Biochemist: What surface of the target does the binder cover?

Structural biologist: It covers an exposed strand near the N-terminus and the helical surface beside it. The target is a RelE/StbE replicon stabilization toxin from a Candidatus Saccharibacteria bacterium, possibly just one domain of it. The structures and their effects on binding are all computed, and none has been tested experimentally.

Biochemist: The binder is a nanobody, and both chains are numbered sequentially.

Target: MKAKLVFTKKAQKELGRLDAQTRKRIAIKLQYYLEQEKPLEHARPLVHSSLGSFRFRVGHYRIAFDKEGSKYVVVSVIHRKNAYKK

Starting nanobody: QVQLVESGGGSVQAGGSLRLSCAASGSTLTPQNLGWFRQAPGKEREGVAALLNFLGDTYYANSVKGRFTVSLDNAKNTVYLQMNSLKPEDTALYYCAADLAVKKGLLRPETYAYWGQGTQVTVSA

How do they meet?

Structural biologist: The binder's T30 in CDR1 and V102 in CDR3 form backbone hydrogen bonds with the target's strand residues F7 and L5, respectively. In CDR2, F54 and L55 rest against the helices. This design is our initial running best.

Biochemist: Is F54L predicted to hold the target more firmly than the running best does?

Structural biologist: Yes, more firmly, and it becomes the running best. Phenylalanine contacts the target's F7, L15, I26 and A27. Leucine keeps F7 and A27, while the binder's T28 gains a backbone hydrogen bond with the target's K9. A smaller hydrophobic side chain may let the loops settle better.

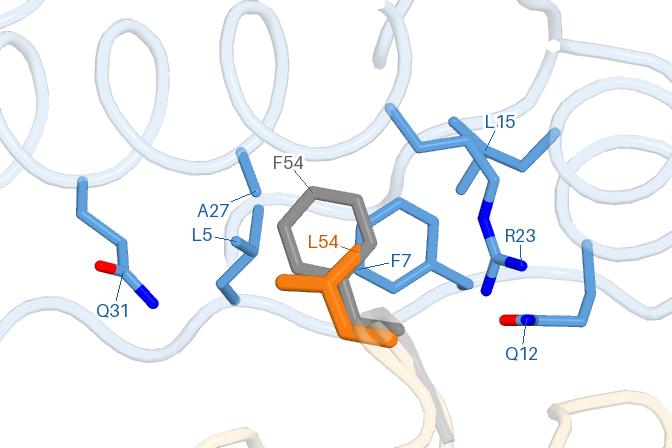
F54L beside target F7, L15 and A27, with the old side chain gray, the new one orange and target residues blue. Dashes in these pictures mark polar contacts in a single prediction; the description keeps to bonds found in a majority of the models.

Biochemist: Can L100F, in CDR3, be regarded as beneficial for engaging the target?

Structural biologist: No, it is predicted to be inconsequential, so leucine stays. Either side chain only grazes the target's L5 and V6, and the ring finds nothing more to cover.

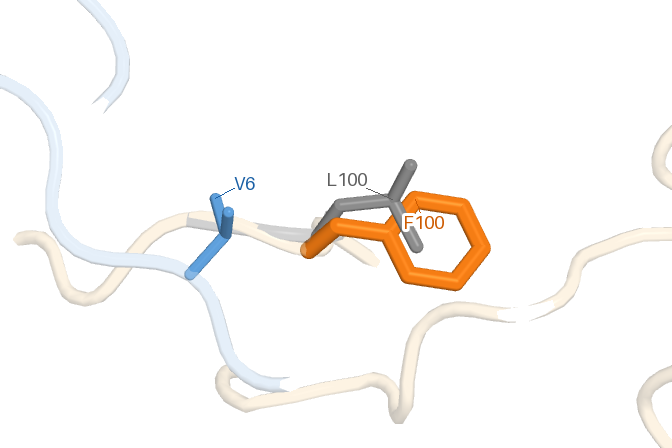
L100F beside target V6.

Biochemist: Does L55T sacrifice binding strength?

Structural biologist: No, predicted strength improves, and T55 joins L54 in the running best. Leucine lies against the target's K24 and A27, threonine against K24 alone. The binder's D57 gains a salt bridge with K24, although its T30 loses a hydrogen bond to the target's K9 backbone. The shorter side chain perhaps makes room for the charges to pair.

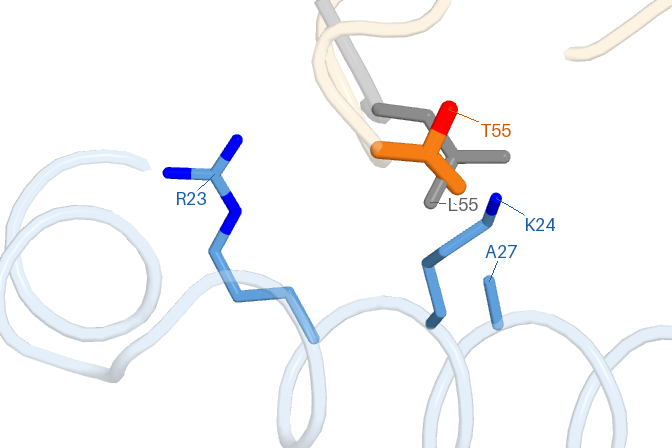
L55T beside target R23, K24 and A27.

Biochemist: Compared with the running best, does the L54N variant have improved binding?

Structural biologist: No, predicted binding declines sharply, and no reliable complex emerges. In the running best, leucine sits against the target's F7, L15 and A27. Asparagine is similar in size but polar, so this patch probably needs hydrophobic character as well as fit.

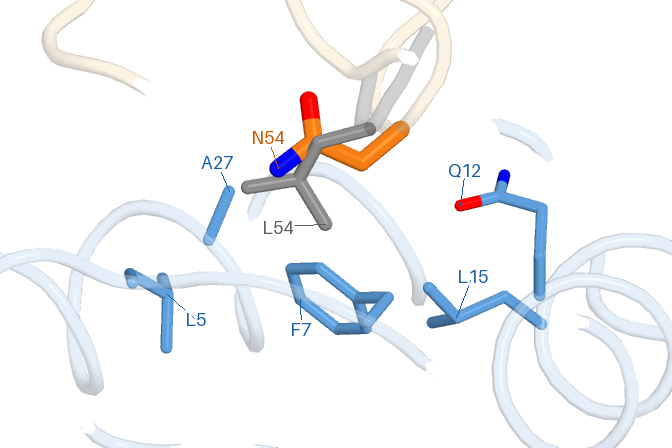
L54N, laid onto the earlier design's pose, beside target F7, L15 and A27.

Biochemist: Does Q32H, in CDR1, strengthen or weaken the complex?

Structural biologist: It greatly weakens the modeled complex, leaving the binder's placement uncertain. Glutamine both leans on the target's F7 and hydrogen-bonds to its Q12. Histidine can form hydrogen bonds too, but its rigid ring may lack the reach to do both jobs.

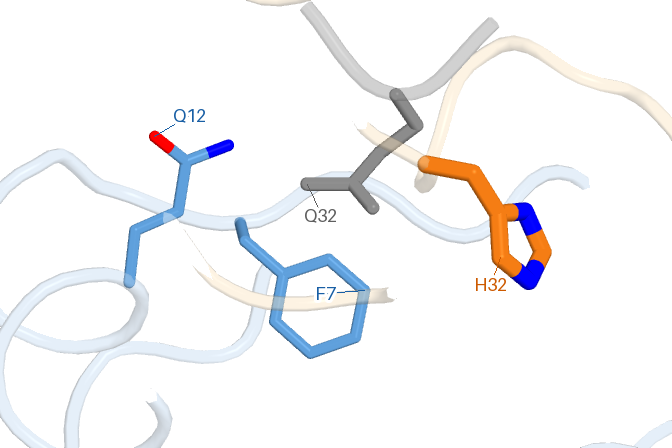
Q32H beside target F7 and Q12.

Biochemist: Does L29E leave the target more firmly bound?

Structural biologist: No, less firmly in the prediction. This CDR1 leucine covers the target's V6 and T8. Glutamate keeps V6 and gains a salt bridge with the target's K71, but loses T8. An exposed charge pair apparently fails to repay the lost hydrophobic packing.

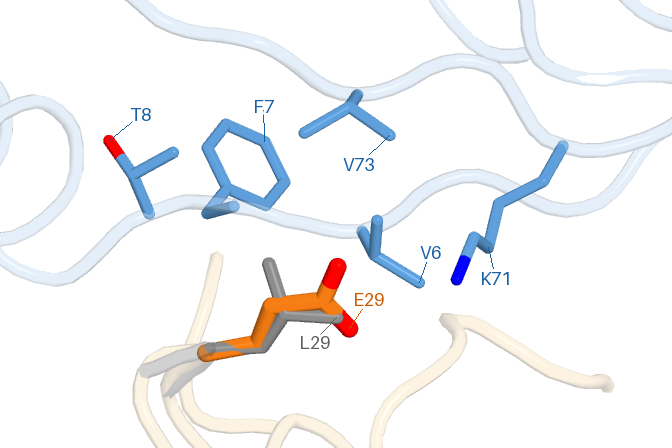
L29E beside target V6, T8 and K71.

Biochemist: Is T30Q beneficial for engagement?

Structural biologist: No, the computed effect is negligible, and threonine stays. Both residues make the backbone hydrogen bond with the target's F7 and contact its Q12. Glutamine also reaches the target's K9, without evident benefit.

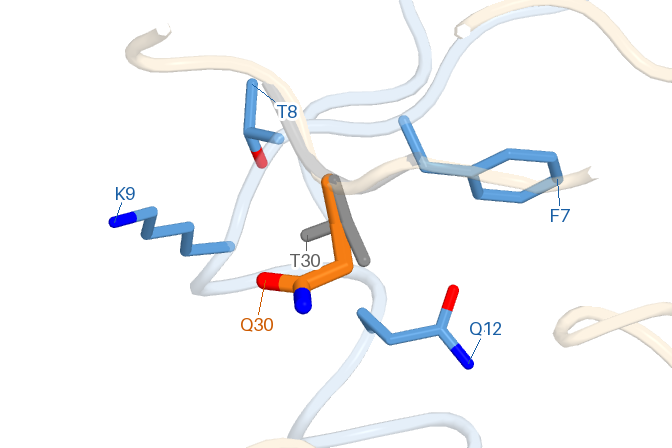
T30Q beside target F7, K9 and Q12.

Biochemist: Does Q32L cost binding strength?

Structural biologist: Yes, predicted strength drops heavily, with no dependable binding arrangement. Leucine could in principle cover the target's F7, but its side chain cannot hydrogen-bond to Q12. Together with histidine, this suggests that the position needs both glutamine's shape and its amide.

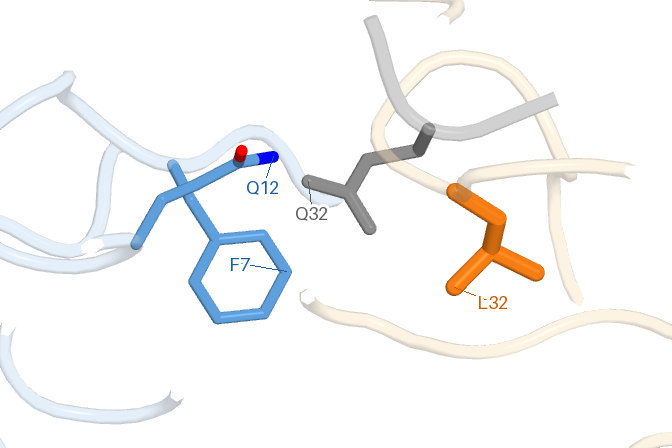
Q32L beside target F7 and Q12.

Biochemist: Does the L54I variant bind better than the running best?

Structural biologist: No, predicted binding is on a par, so leucine remains. Isoleucine keeps the contacts with the target's F7, L15 and A27 and adds a backbone hydrogen bond to R23, while the binder's N53 stops packing against the target's Q12. The patch seems to accept either branching pattern.

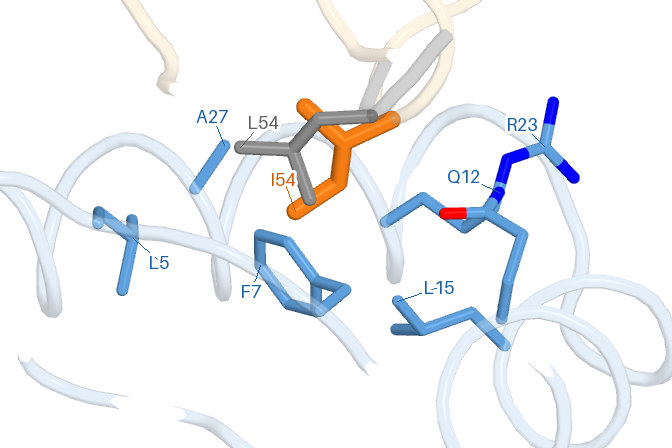
L54I beside target F7, L15, R23 and A27.

Biochemist: Does A101P, in CDR3, strengthen or weaken the complex?

Structural biologist: It is predicted to weaken it severely, and no convincing pose remains. Alanine only brushes the target's K4, L5 and V6, but it directly precedes the binder's V102, which pairs with the target strand. Proline restricts the backbone and lacks an amide hydrogen, so it may disturb that pairing.

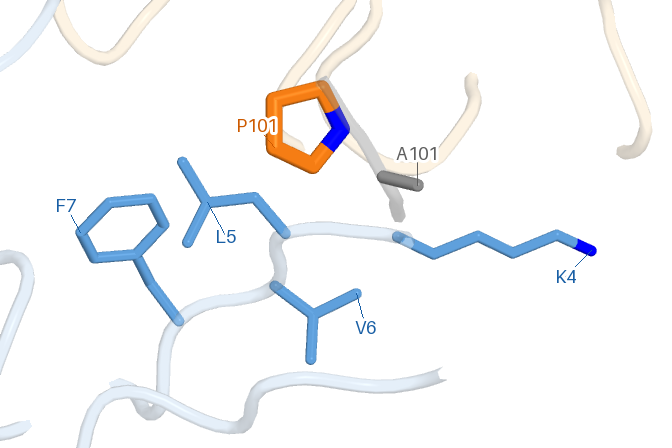
A101P, laid onto the earlier design's pose, beside target K4, L5 and V6.

Biochemist: Is the target held more firmly with T30F?

Structural biologist: No, far less firmly by prediction. Phenylalanine keeps threonine's backbone bond to the target's F7 and its contact with Q12, and adds K9. The tolerated glutamine does the same, so these contacts don't explain the decline. A bulky nonpolar ring may simply suit these polar neighbors poorly.

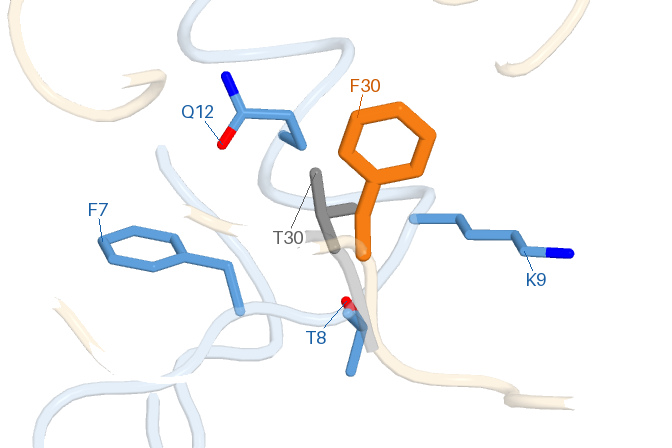
T30F beside target F7, K9 and Q12.

Biochemist: Can L54E be considered beneficial?

Structural biologist: No, it is predicted to be highly detrimental, with no trustworthy pose. Putting a carboxylate where leucine meets the target's F7, L15 and A27 would strip water from a charge in nonpolar surroundings. That fits the asparagine result.

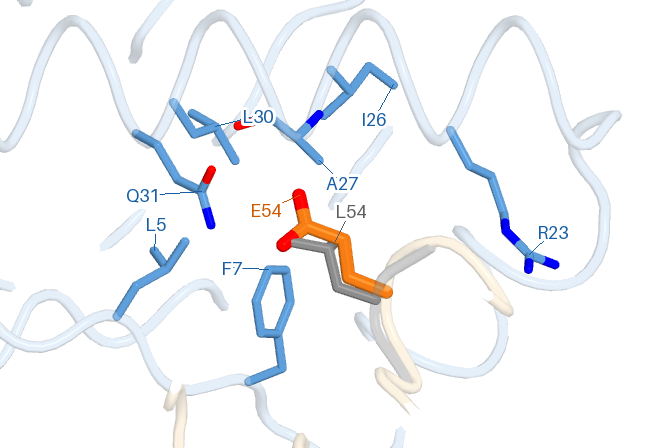
L54E, laid onto the earlier design's pose, beside target F7, R23 and A27.

Biochemist: Does T28W, in CDR1, sacrifice strength?

Structural biologist: Yes, a great deal of predicted strength, and the binder has no well-defined position. Threonine's contact is a backbone hydrogen bond with the target's K9. Tryptophan could in principle keep it, so its bulk may instead be upsetting the loop's fit.

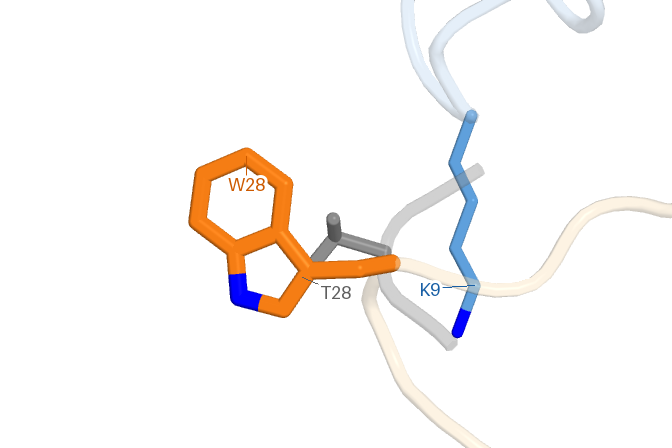
T28W, laid onto the earlier design's pose, beside target K9.

Biochemist: Against the running best, is binding improved with T30L?

Structural biologist: No, modeled binding falls steeply, and the pose becomes unreliable. Threonine bonds to the target's F7 backbone while lying against Q12. Leucine, like phenylalanine, has no polar side-chain group, which may matter beside that glutamine.

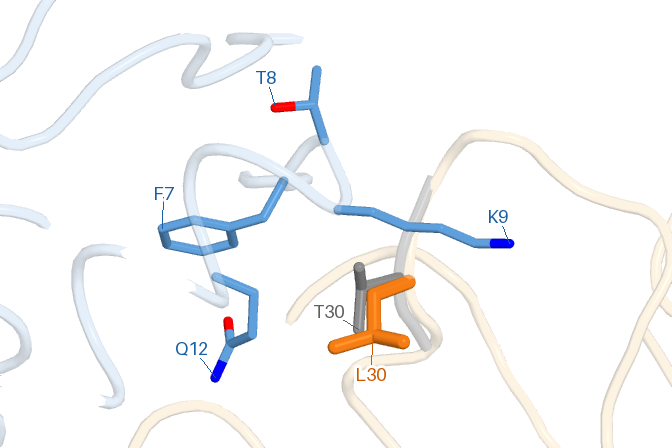
T30L beside target F7, K9 and Q12.

Biochemist: Does T30D strengthen or weaken the complex?

Structural biologist: It is expected to weaken it greatly, with no credible arrangement preserving threonine's contacts to the target's F7 and Q12. Polarity alone therefore seems insufficient, even with the target's K9 nearby. A charge may be costly so close to the paired backbones, where neutral threonine and glutamine both fit.

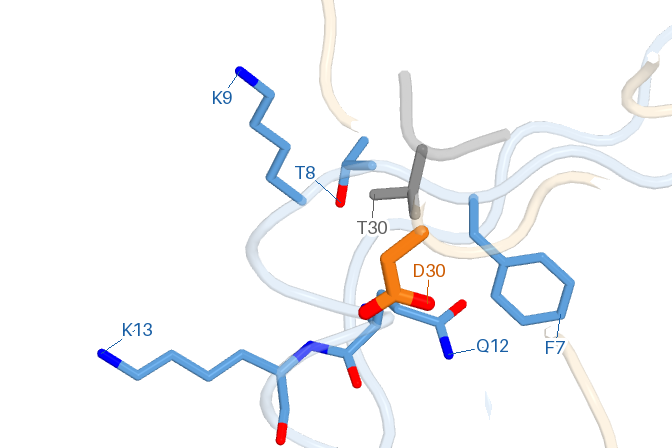
T30D, laid onto the earlier design's pose, beside target F7, K9, Q12 and K13.

Biochemist: Does G56M, in CDR2, leave the target more firmly bound?

Structural biologist: Yes, more firmly in the model, and it enters the running best. Methionine, like glycine, hardly contacts the target's R23, but its neighbors change. The binder's N53 and L54 gain backbone hydrogen bonds to R23, and L54 reaches the target's Q31, while T55 loses its contact with K24. Replacing flexible glycine may favor a loop shape that meets the helix better.

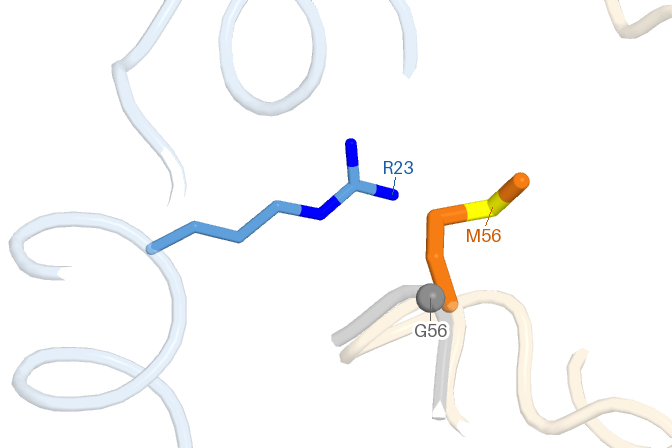
G56M beside target R23.

Biochemist: Is L54Y beneficial for engaging the target?

Structural biologist: No, it is strongly detrimental in the prediction. Leucine now contacts the target's F7, A27 and Q31, with a backbone bond to R23. Tyrosine keeps F7, A27 and R23, adds L5 and hydrogen-bonds to Q31. However, the binder's N53 loses its backbone bond to the target's Q12, and its A101 no longer rests on K4. The larger side chain may push neighboring contacts out of place.

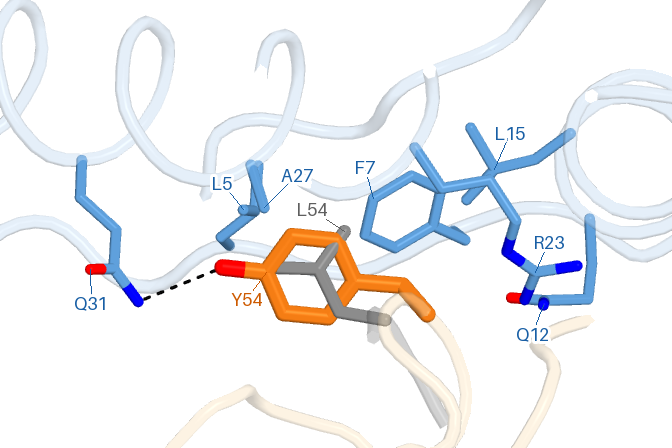
L54Y beside target L5, F7, R23, A27 and Q31.

Biochemist: Which design is best overall?

Structural biologist: The one carrying F54L, L55T and G56M, all in CDR2. It is predicted to bind far better than the starting nanobody, and its interface is modeled with confidence.

Final nanobody: QVQLVESGGGSVQAGGSLRLSCAASGSTLTPQNLGWFRQAPGKEREGVAALLNLTMDTYYANSVKGRFTVSLDNAKNTVYLQMNSLKPEDTALYYCAADLAVKKGLLRPETYAYWGQGTQVTVSA

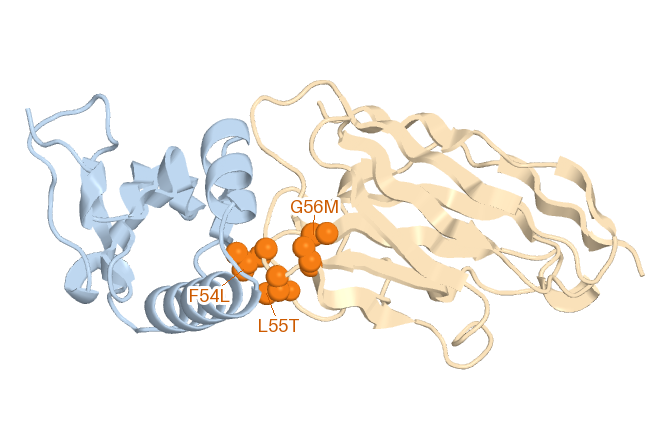
The whole final complex, with the target pale blue, the binder pale orange and the side chains that differ from the start as orange spheres.

Biochemist: What does this target want from a binder?

Structural biologist: The predictions favor backbone pairing along its exposed strand and the start of the next helix, with the binder's V102, T30 and T28 bonding to the target's L5, F7 and K9. Around that pairing, they favor hydrophobic L29 over the target's V6 and T8, a neutral polar side chain at binder position 30, and glutamine at 32 to meet both F7 and Q12.

On the helical side, they favor leucine or isoleucine at binder position 54 against the target's F7 and A27, the smaller threonine at 55, and methionine over glycine at 56. The binder's N53 hydrogen-bonds to the target's Q12 and R23, while its D57 and K104 form salt bridges with K24 and E35, though those three binder residues are not varied here.

The predictions disfavor polar, charged or aromatic side chains at binder position 54, hydrophobic or acidic ones at 30, glutamate at 29, histidine or leucine at 32, tryptophan at 28 and proline at 101. Extra contacts count for little when they come at the expense of the packing and backbone bonds already in place.